# Side-chain swaps in a minibinder against a TfoX domain protein

The site on this target, a TfoX N-terminal domain-containing protein from Pseudomonadota, posed a mixed chemical problem. A binder had to cover the target's hydrophobic Phe44, Phe46 and Trp95 while accommodating its charged Arg88, Arg90 and Glu94 on nearby loops. Every structure and effect on binding described here was computed rather than measured.

Target sequence: MVAKSRKMIEGDVALSHGEELFAQLASFYATPQTEYPVERAKLFGFDCLRINGKVFAKLHNGHLVMKLPANRIEALVDSAQVSAYEHRGRVLKEWGVIESSKDIISLAEEARGFAGN

Starting binder, 69 residues: QNELEQAIEEFIRQFADMFEFDAEKLLKAFRSKRNRRFRSVFIKNYLKYKRGELNEESEDDKTDAVEAL

Co-folded model of the target and the binder:
């Protein structure tokens, strides 16, 4: 039996929570801003947000993932604000899964600043 | 020509950054002509990316190639 996932045809089903969060960020950064030119791109199969060619947010399997300093990821995971992000059994140190809409723009700005500088 | 290979090397570096692979290890592997599968996967993927075609492919073939090193 093929396991049915929440991956459905776009336009037929409501977006996953992570897809909604990514869309919120993409919408925020799509507003004309002369000071912080964020580019939306698809890279390696992921919808991404980039600053100066550096990815700071990506959508992976319906989850919003952000790049932050390792100590920041650790603190946010410890306080249950972010979940650890794994790839092929490896926990990535500078990427975390964002599960809450609270303060998400502020967190995205941290990520953009970290990746861009 | 070196310009194409330099562009592919930058593409490899971006991939390594996104998944926390050792960029210098991957670049060394690319520069060694003996790593035919690794090179072929990244050359093919870079050319698709340059043409605007890669955004529909998963990262799995590239990760498989890295893990096979």
């Amino acid at each position: 039996m093929v396991a049915k996932s929440r991956k459905m045809i776009e336009g037929d089903v409501a977006l996953s929570h992570g897809e909604e969060l990514f869309a919120q960020l993409a919408s925020f950064y799509a507003t004309p801003q002369t000071e912080y030119p964020v580019e939306r791109a698809k890279l390696f199969g992921f919808d991404c947000l980039r600053i100066n060619g550096k990815v700071f947010a990506k959508l992976h399997n319906g989850h919003l993932v952000m790049k932050l300093p390792a100590n920041r990821i650790e603190a946010l995971v410890d306080s249950a604000q972010v979940s650890a992000y794994e790839h092929r059994g490896r926990v990535l140190k500078e990427w975390g899964v964002i599960e809450s809409s609270k303060d998400i723009i502020s967190l995205a700005e941290e990520a953009r600043g970290f990746a861009g500088n | 020509q070196n310009e194409l290979e330099q562009a592919i090397e930058e593409f490899i570096r971006q991939f390594a950054d996104m998944f926390e692979f050792d960029a210098e290890k991957l670049l060394k592997a690319f520069r060694s002509k003996r790593n035919r599968r690794f090179r072929s996967v990244f050359i093919k993927n870079y050319l698709k990316y340059k043409r605007g075609e890669l955004n529909e492919e998963s990262e799995d073939d590239k990760t498989d190639a890295v893990e096979a090193l």

Each candidate was made from the best design so far, called the parent, and compared with it. Residues belong to the binder unless assigned to the target.

## Tyrosine in place of Phe21, glutamate in place of Asp60

These swaps were predicted to improve binding and were carried forward. Tyr21 rested against target His87 and Arg90, as phenylalanine had. Glu60 only grazed target Arg88, giving up the aspartate's salt bridge and backbone hydrogen bond, so the contacts did not explain the gain.

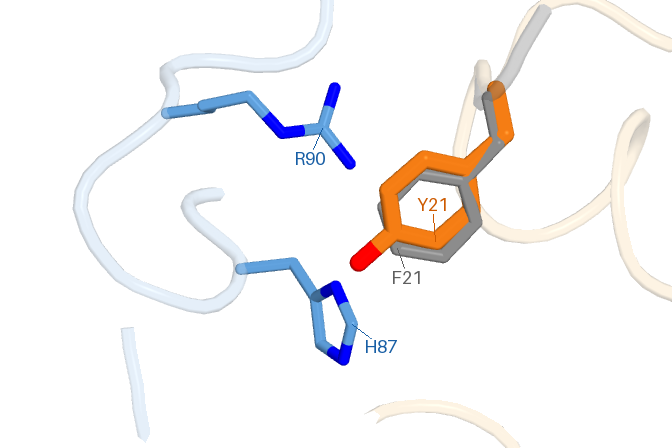
Tyrosine in place of Phe21 beside target His87 and Arg90, with the old side chain gray, the new one orange and target residues blue. Dashes in these pictures mark polar contacts in a single prediction; the description keeps to bonds found in a majority of the models.

## Leucine in place of Phe11, lysine in place of Met18, asparagine in place of Phe19

The candidate was expected to be a far weaker binder and could not be placed reliably. In the parent, these first-helix residues together covered target Leu43, Phe44, Phe46 and Val55. Charged and polar replacements probably suited that greasy surface poorly.

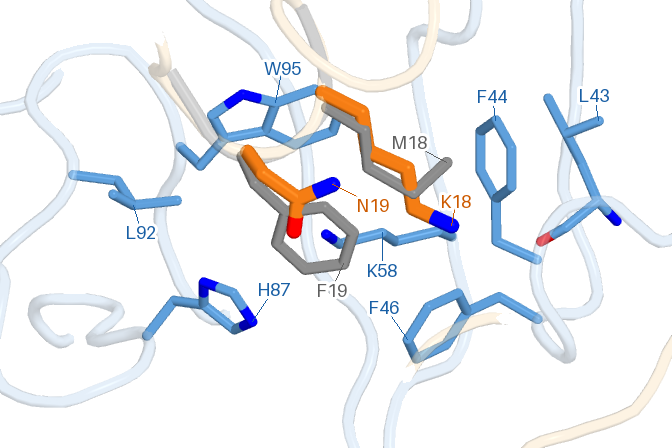
Lysine in place of Met18 and asparagine in place of Phe19, overlaid on the parent's pose near target Phe44, Phe46 and His87.

## Glutamate in place of Phe19, tryptophan in place of Thr63

The modelled interface deteriorated. Glu19 hydrogen-bonded to target His87 but lost the ring's packing against target Phe46. Trp63 touched target Arg88 and no longer His87. Lost aromatic packing was a plausible cause, though neither swap was tested alone.

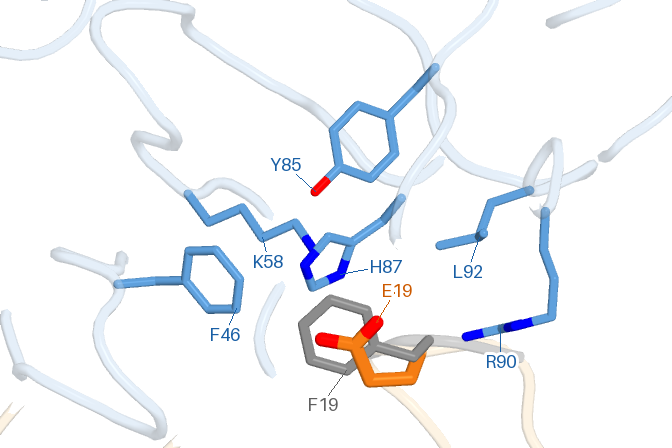
Glutamate in place of Phe19, near target Phe46, His87 and Arg90.

## Aspartate in place of Gln14, phenylalanine in place of Glu20

This pair was predicted to be strongly deleterious, leaving no dependable binding geometry. Gln14 had touched target Leu43 and Phe44, while Glu20 had hydrogen-bonded to the backbone of target Lys93 and Glu94. A phenyl ring cannot make those bonds, which may have cost the binder an anchor.

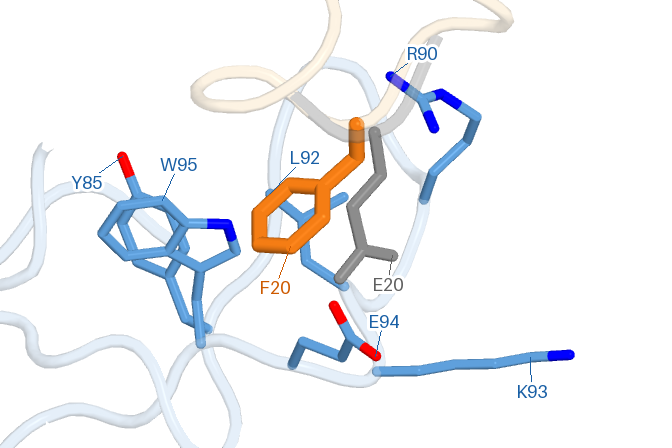
Phenylalanine in place of Glu20, overlaid on the parent's pose near target Lys93, Glu94 and Trp95.

## Serine in place of Asp17, alanine in place of Lys62

The swaps were predicted to be neutral and were not kept. Ser17 retained a backbone hydrogen bond to target Trp95 but lost the salt bridge to target Lys67. Ala62 scarcely reached target Phe44, where lysine had packed. Neither original side chain appeared essential.

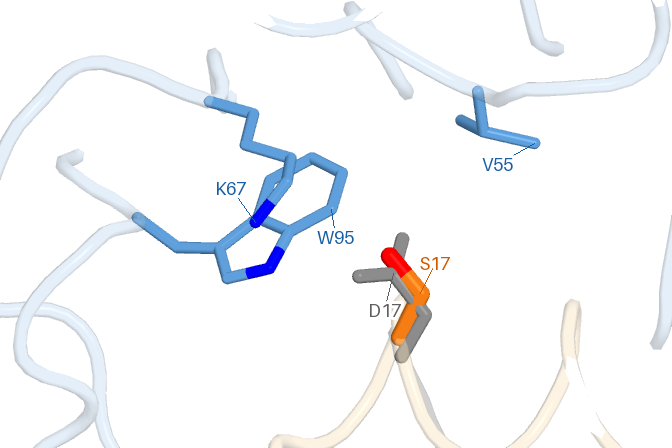
Serine in place of Asp17, near target Val55, Lys67 and Trp95.

## Asparagine in place of Phe11, leucine in place of Gln14

Predicted binding was about the same, and the parent stayed. Asn11 still met target Phe44 but no longer Leu43, while Leu14 touched both, as glutamine had. The positions may have been tolerant, or the swaps may have offset each other.

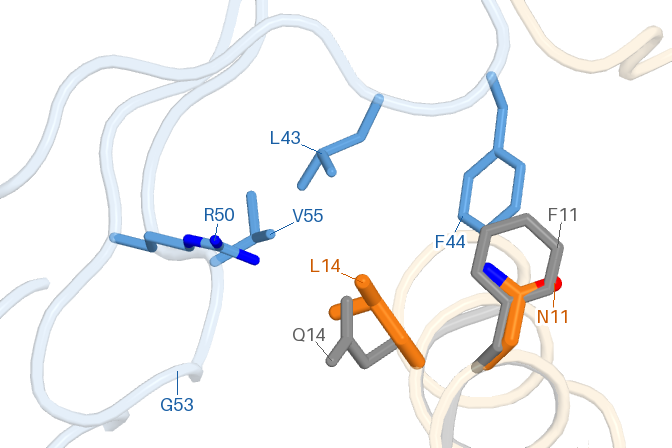
Asparagine in place of Phe11 and leucine in place of Gln14, near target Leu43 and Phe44.

## Phenylalanine in place of Glu60, arginine in place of Glu67

Together these were predicted to impair binding. Phe60 reached target Phe44, but Arg67 turned a salt bridge with target Arg88 into a meeting of positive charges, and Glu59 lost its hydrogen bond to target His87. Repulsion probably contributed.

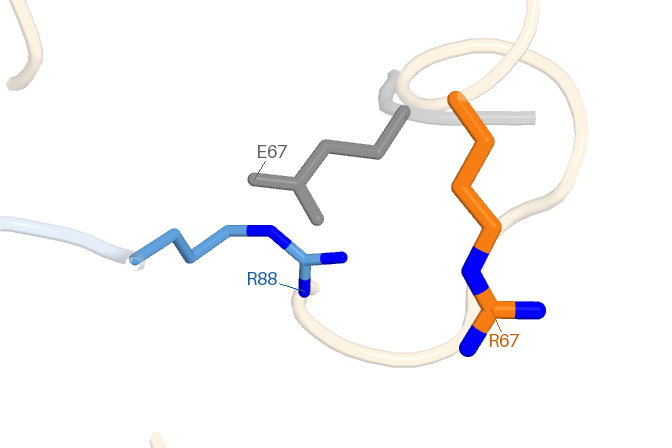
Arginine in place of Glu67, beside target Arg88.

## Valine in place of Phe15, methionine in place of Asp17, tryptophan in place of Met18

A much weaker binder was expected, and its position on the target was uncertain. Met18 had fitted among target Phe44, Phe46, Val55 and Lys58, where a rigid indole may have been too bulky. Losing Phe15's ring against target Phe44 or Asp17's salt bridge could also have mattered.

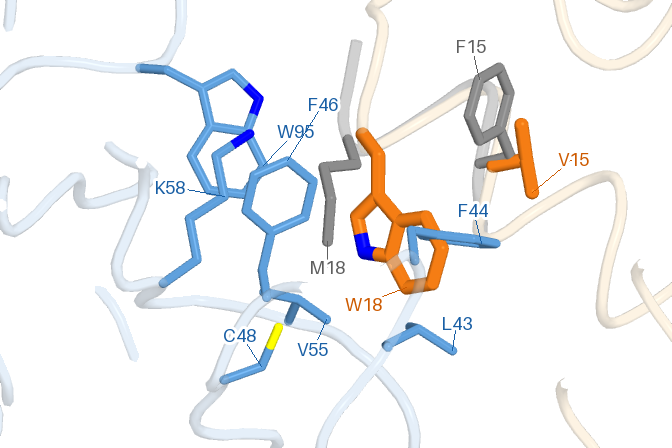
Valine in place of Phe15 and tryptophan in place of Met18, overlaid on the parent's pose near target Phe44, Phe46 and Val55.

## Glutamine in place of Tyr49, aspartate in place of Ser58, valine in place of Thr63

The modelled interface improved, making this candidate the parent. Gln49 preserved the contact with target Leu43 and added a hydrogen bond to the backbone of target Phe44, a possible source of the gain. Asp58 made no lasting contact, and Val63 kept target Arg88 but left His87. Glu67's salt bridge was lost.

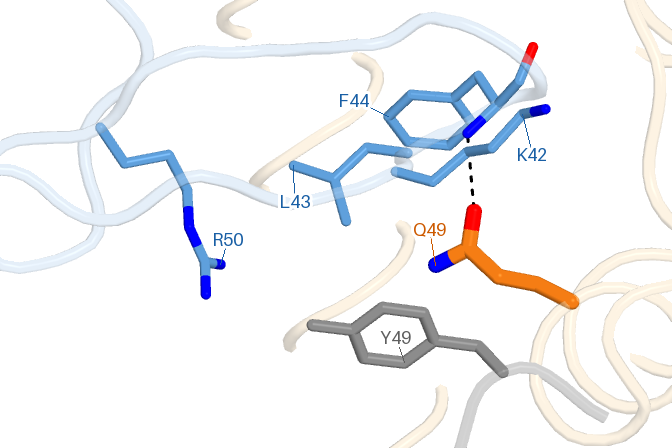
Glutamine in place of Tyr49, near target Lys42, Leu43 and Phe44.

## Asparagine in place of Phe11, leucine in place of Glu59

This combination was predicted to be deleterious. Asn11 still touched target Phe44 and Leu59 still touched target Phe46, so their contacts explained little. Asn11 had appeared in a neutral candidate, which tentatively pointed to the loss of polarity at position 59.

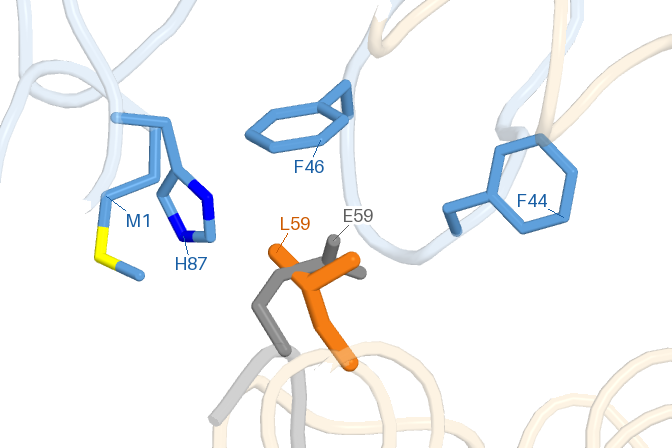
Leucine in place of Glu59, near target Phe44, Phe46 and His87.

## Arginine in place of Glu20, glutamine in place of Leu54

The modelled interface deteriorated sharply. Arg20 gained a salt bridge with target Glu94 but lost the hydrogen bonds to the backbone of target Lys93 and Glu94, along with packing against target Lys93 and Trp95. Gln54 still touched target Phe44. Glutamate's fit to the backbone seemed to matter more than matching the neighbouring charge, although Gln54 may have shared the blame.

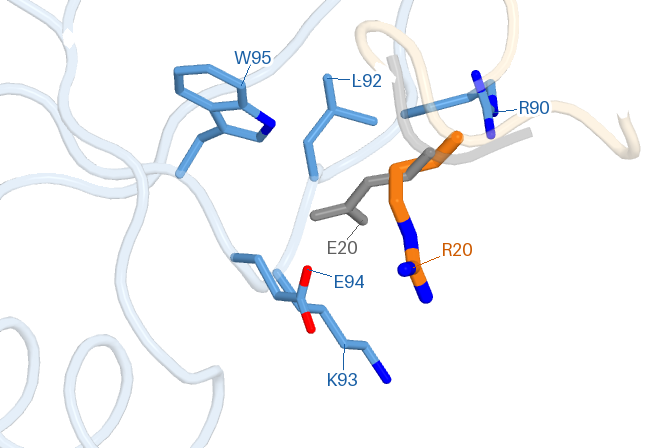
Arginine in place of Glu20, near target Leu92, Lys93 and Glu94.

## Leucine in place of Phe15, lysine in place of Glu56

These swaps were predicted to impair binding severely. Leu15 remained against target Phe44, whereas Lys56 lost the glutamate's contact with target Phe46. Removing an aromatic ring or adding positive charge near a basic surface could have been responsible.

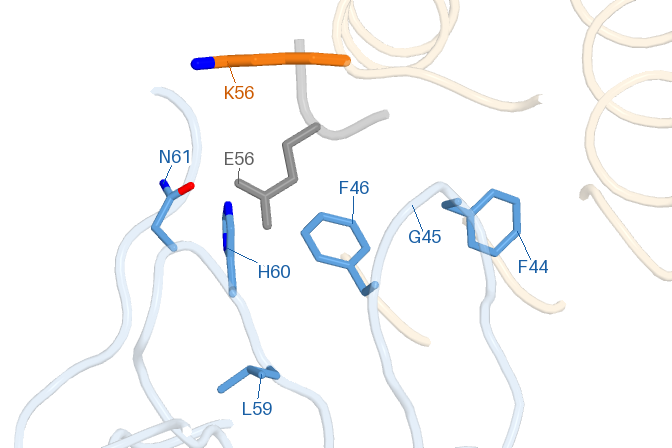
Lysine in place of Glu56, near target Phe46, His60 and Asn61.

## Glutamine in place of Glu59, aspartate in place of Lys62

The candidate was expected to be a stronger binder and became the parent. Where glutamate had lain against target Phe46, Gln59 hydrogen-bonded to target His87 and the backbone of target Phe44. An amide both donates and accepts hydrogen bonds, which probably suited this spot. Asp62 had no stable contact, and Met18 gained packing against target Trp95.

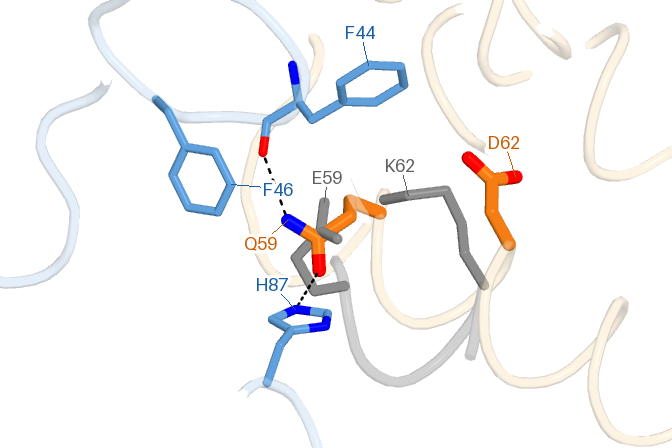
Glutamine in place of Glu59 and aspartate in place of Lys62, near target Phe44, Phe46 and His87.

## Glutamine in place of Phe15, serine in place of Met18, aspartate in place of Glu56

Predicted binding fell steeply, and no reliable pose emerged. Phe15 and Met18 had both covered target Phe44, and Glu56 had hydrogen-bonded to target His60. The smaller, polar replacements at 15 and 18 probably stripped the interface of its hydrophobic centre.

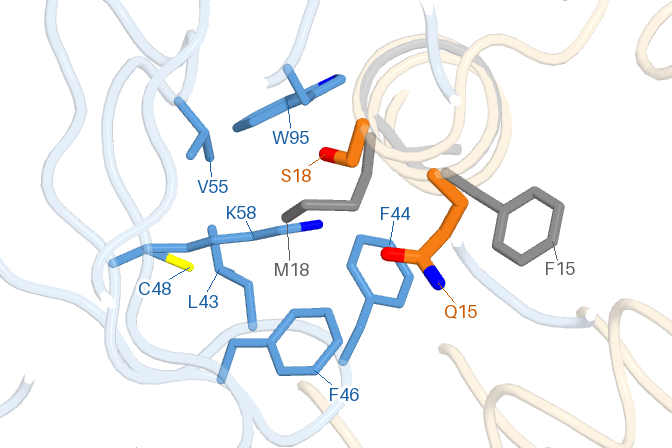
Glutamine in place of Phe15 and serine in place of Met18, overlaid on the parent's pose near target Phe44, Phe46 and Trp95.

## Asparagine in place of Gln14, tyrosine in place of Leu54

The pair was predicted to be beneficial, and both swaps were kept. Each new side chain met target Phe44, like its predecessor, while Glu60 and Glu67 gained salt bridges to target Arg88. Those bridges or tyrosine's broad aromatic face may have helped.

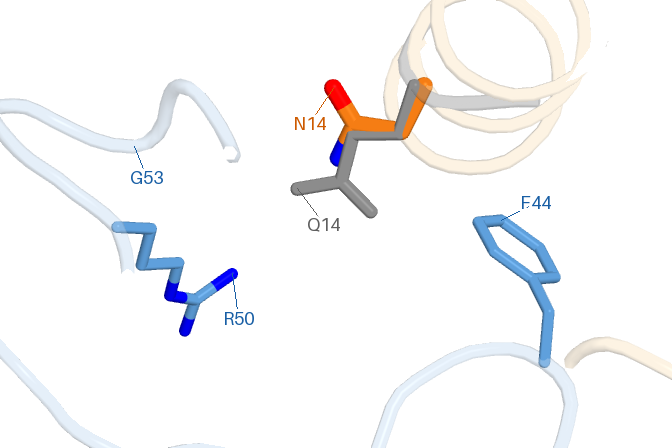
Asparagine in place of Gln14, near target Phe44, Arg50 and Gly53.

## Tyrosine in place of Phe11, glutamine in place of Asn14, asparagine in place of Gln49

This candidate was expected to bind more weakly. Tyr11 and Gln14 stayed against target Phe44, with Gln14 also reaching target Leu43. Asn49 lost the hydrogen bond to the target backbone, plausibly because it was one methylene too short.

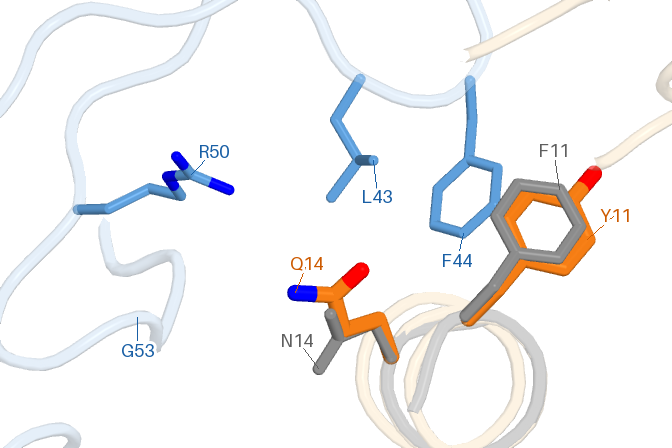
Tyrosine in place of Phe11 and glutamine in place of Asn14, near target Leu43 and Phe44.

## The final design and the target's preferences

The best design was the candidate that introduced Asn14 and Tyr54. It also inherited Tyr21, Gln49, Asp58, Gln59, Glu60, Asp62 and Val63. Its interface was modelled with confidence, and it was predicted to bind far better than the start.

Final sequence: QNELEQAIEEFIRNFADMFEYDAEKLLKAFRSKRNRRFRSVFIKNYLKQKRGEYNEEDQEDDVDAVEAL

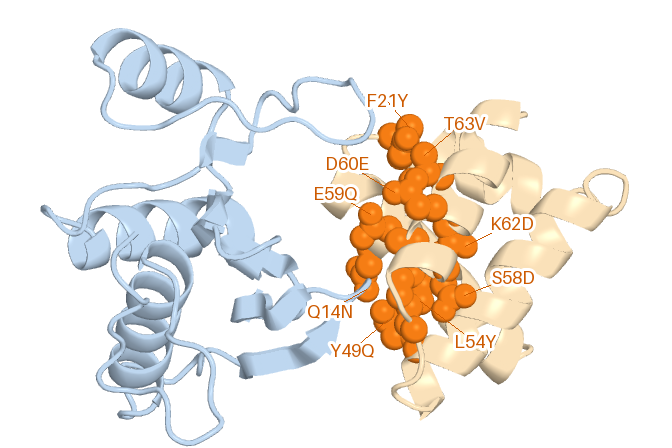
The final complex, with the target pale blue, the binder pale orange and side chains that differ from the start as orange spheres.

Because swaps always came in groups, preferences at single positions remained inferences. The predictions favored a hydrophobic centre over target Phe44 and Phe46, built from aromatic Phe15 and Phe19 and flexible Met18. Around it they favored side chains able to hydrogen-bond to the target backbone: glutamate at 20 and glutamine at 49 and 59. Tyr54 offered another ring to target Phe44, and acidic residues at 60, 64 and 67 complemented target Arg88.

The predictions argued against polar residues in the centre, smaller residues at 15, tryptophan at 18, replacing Glu20, shortening Gln49, and positive charge at 56 or 67.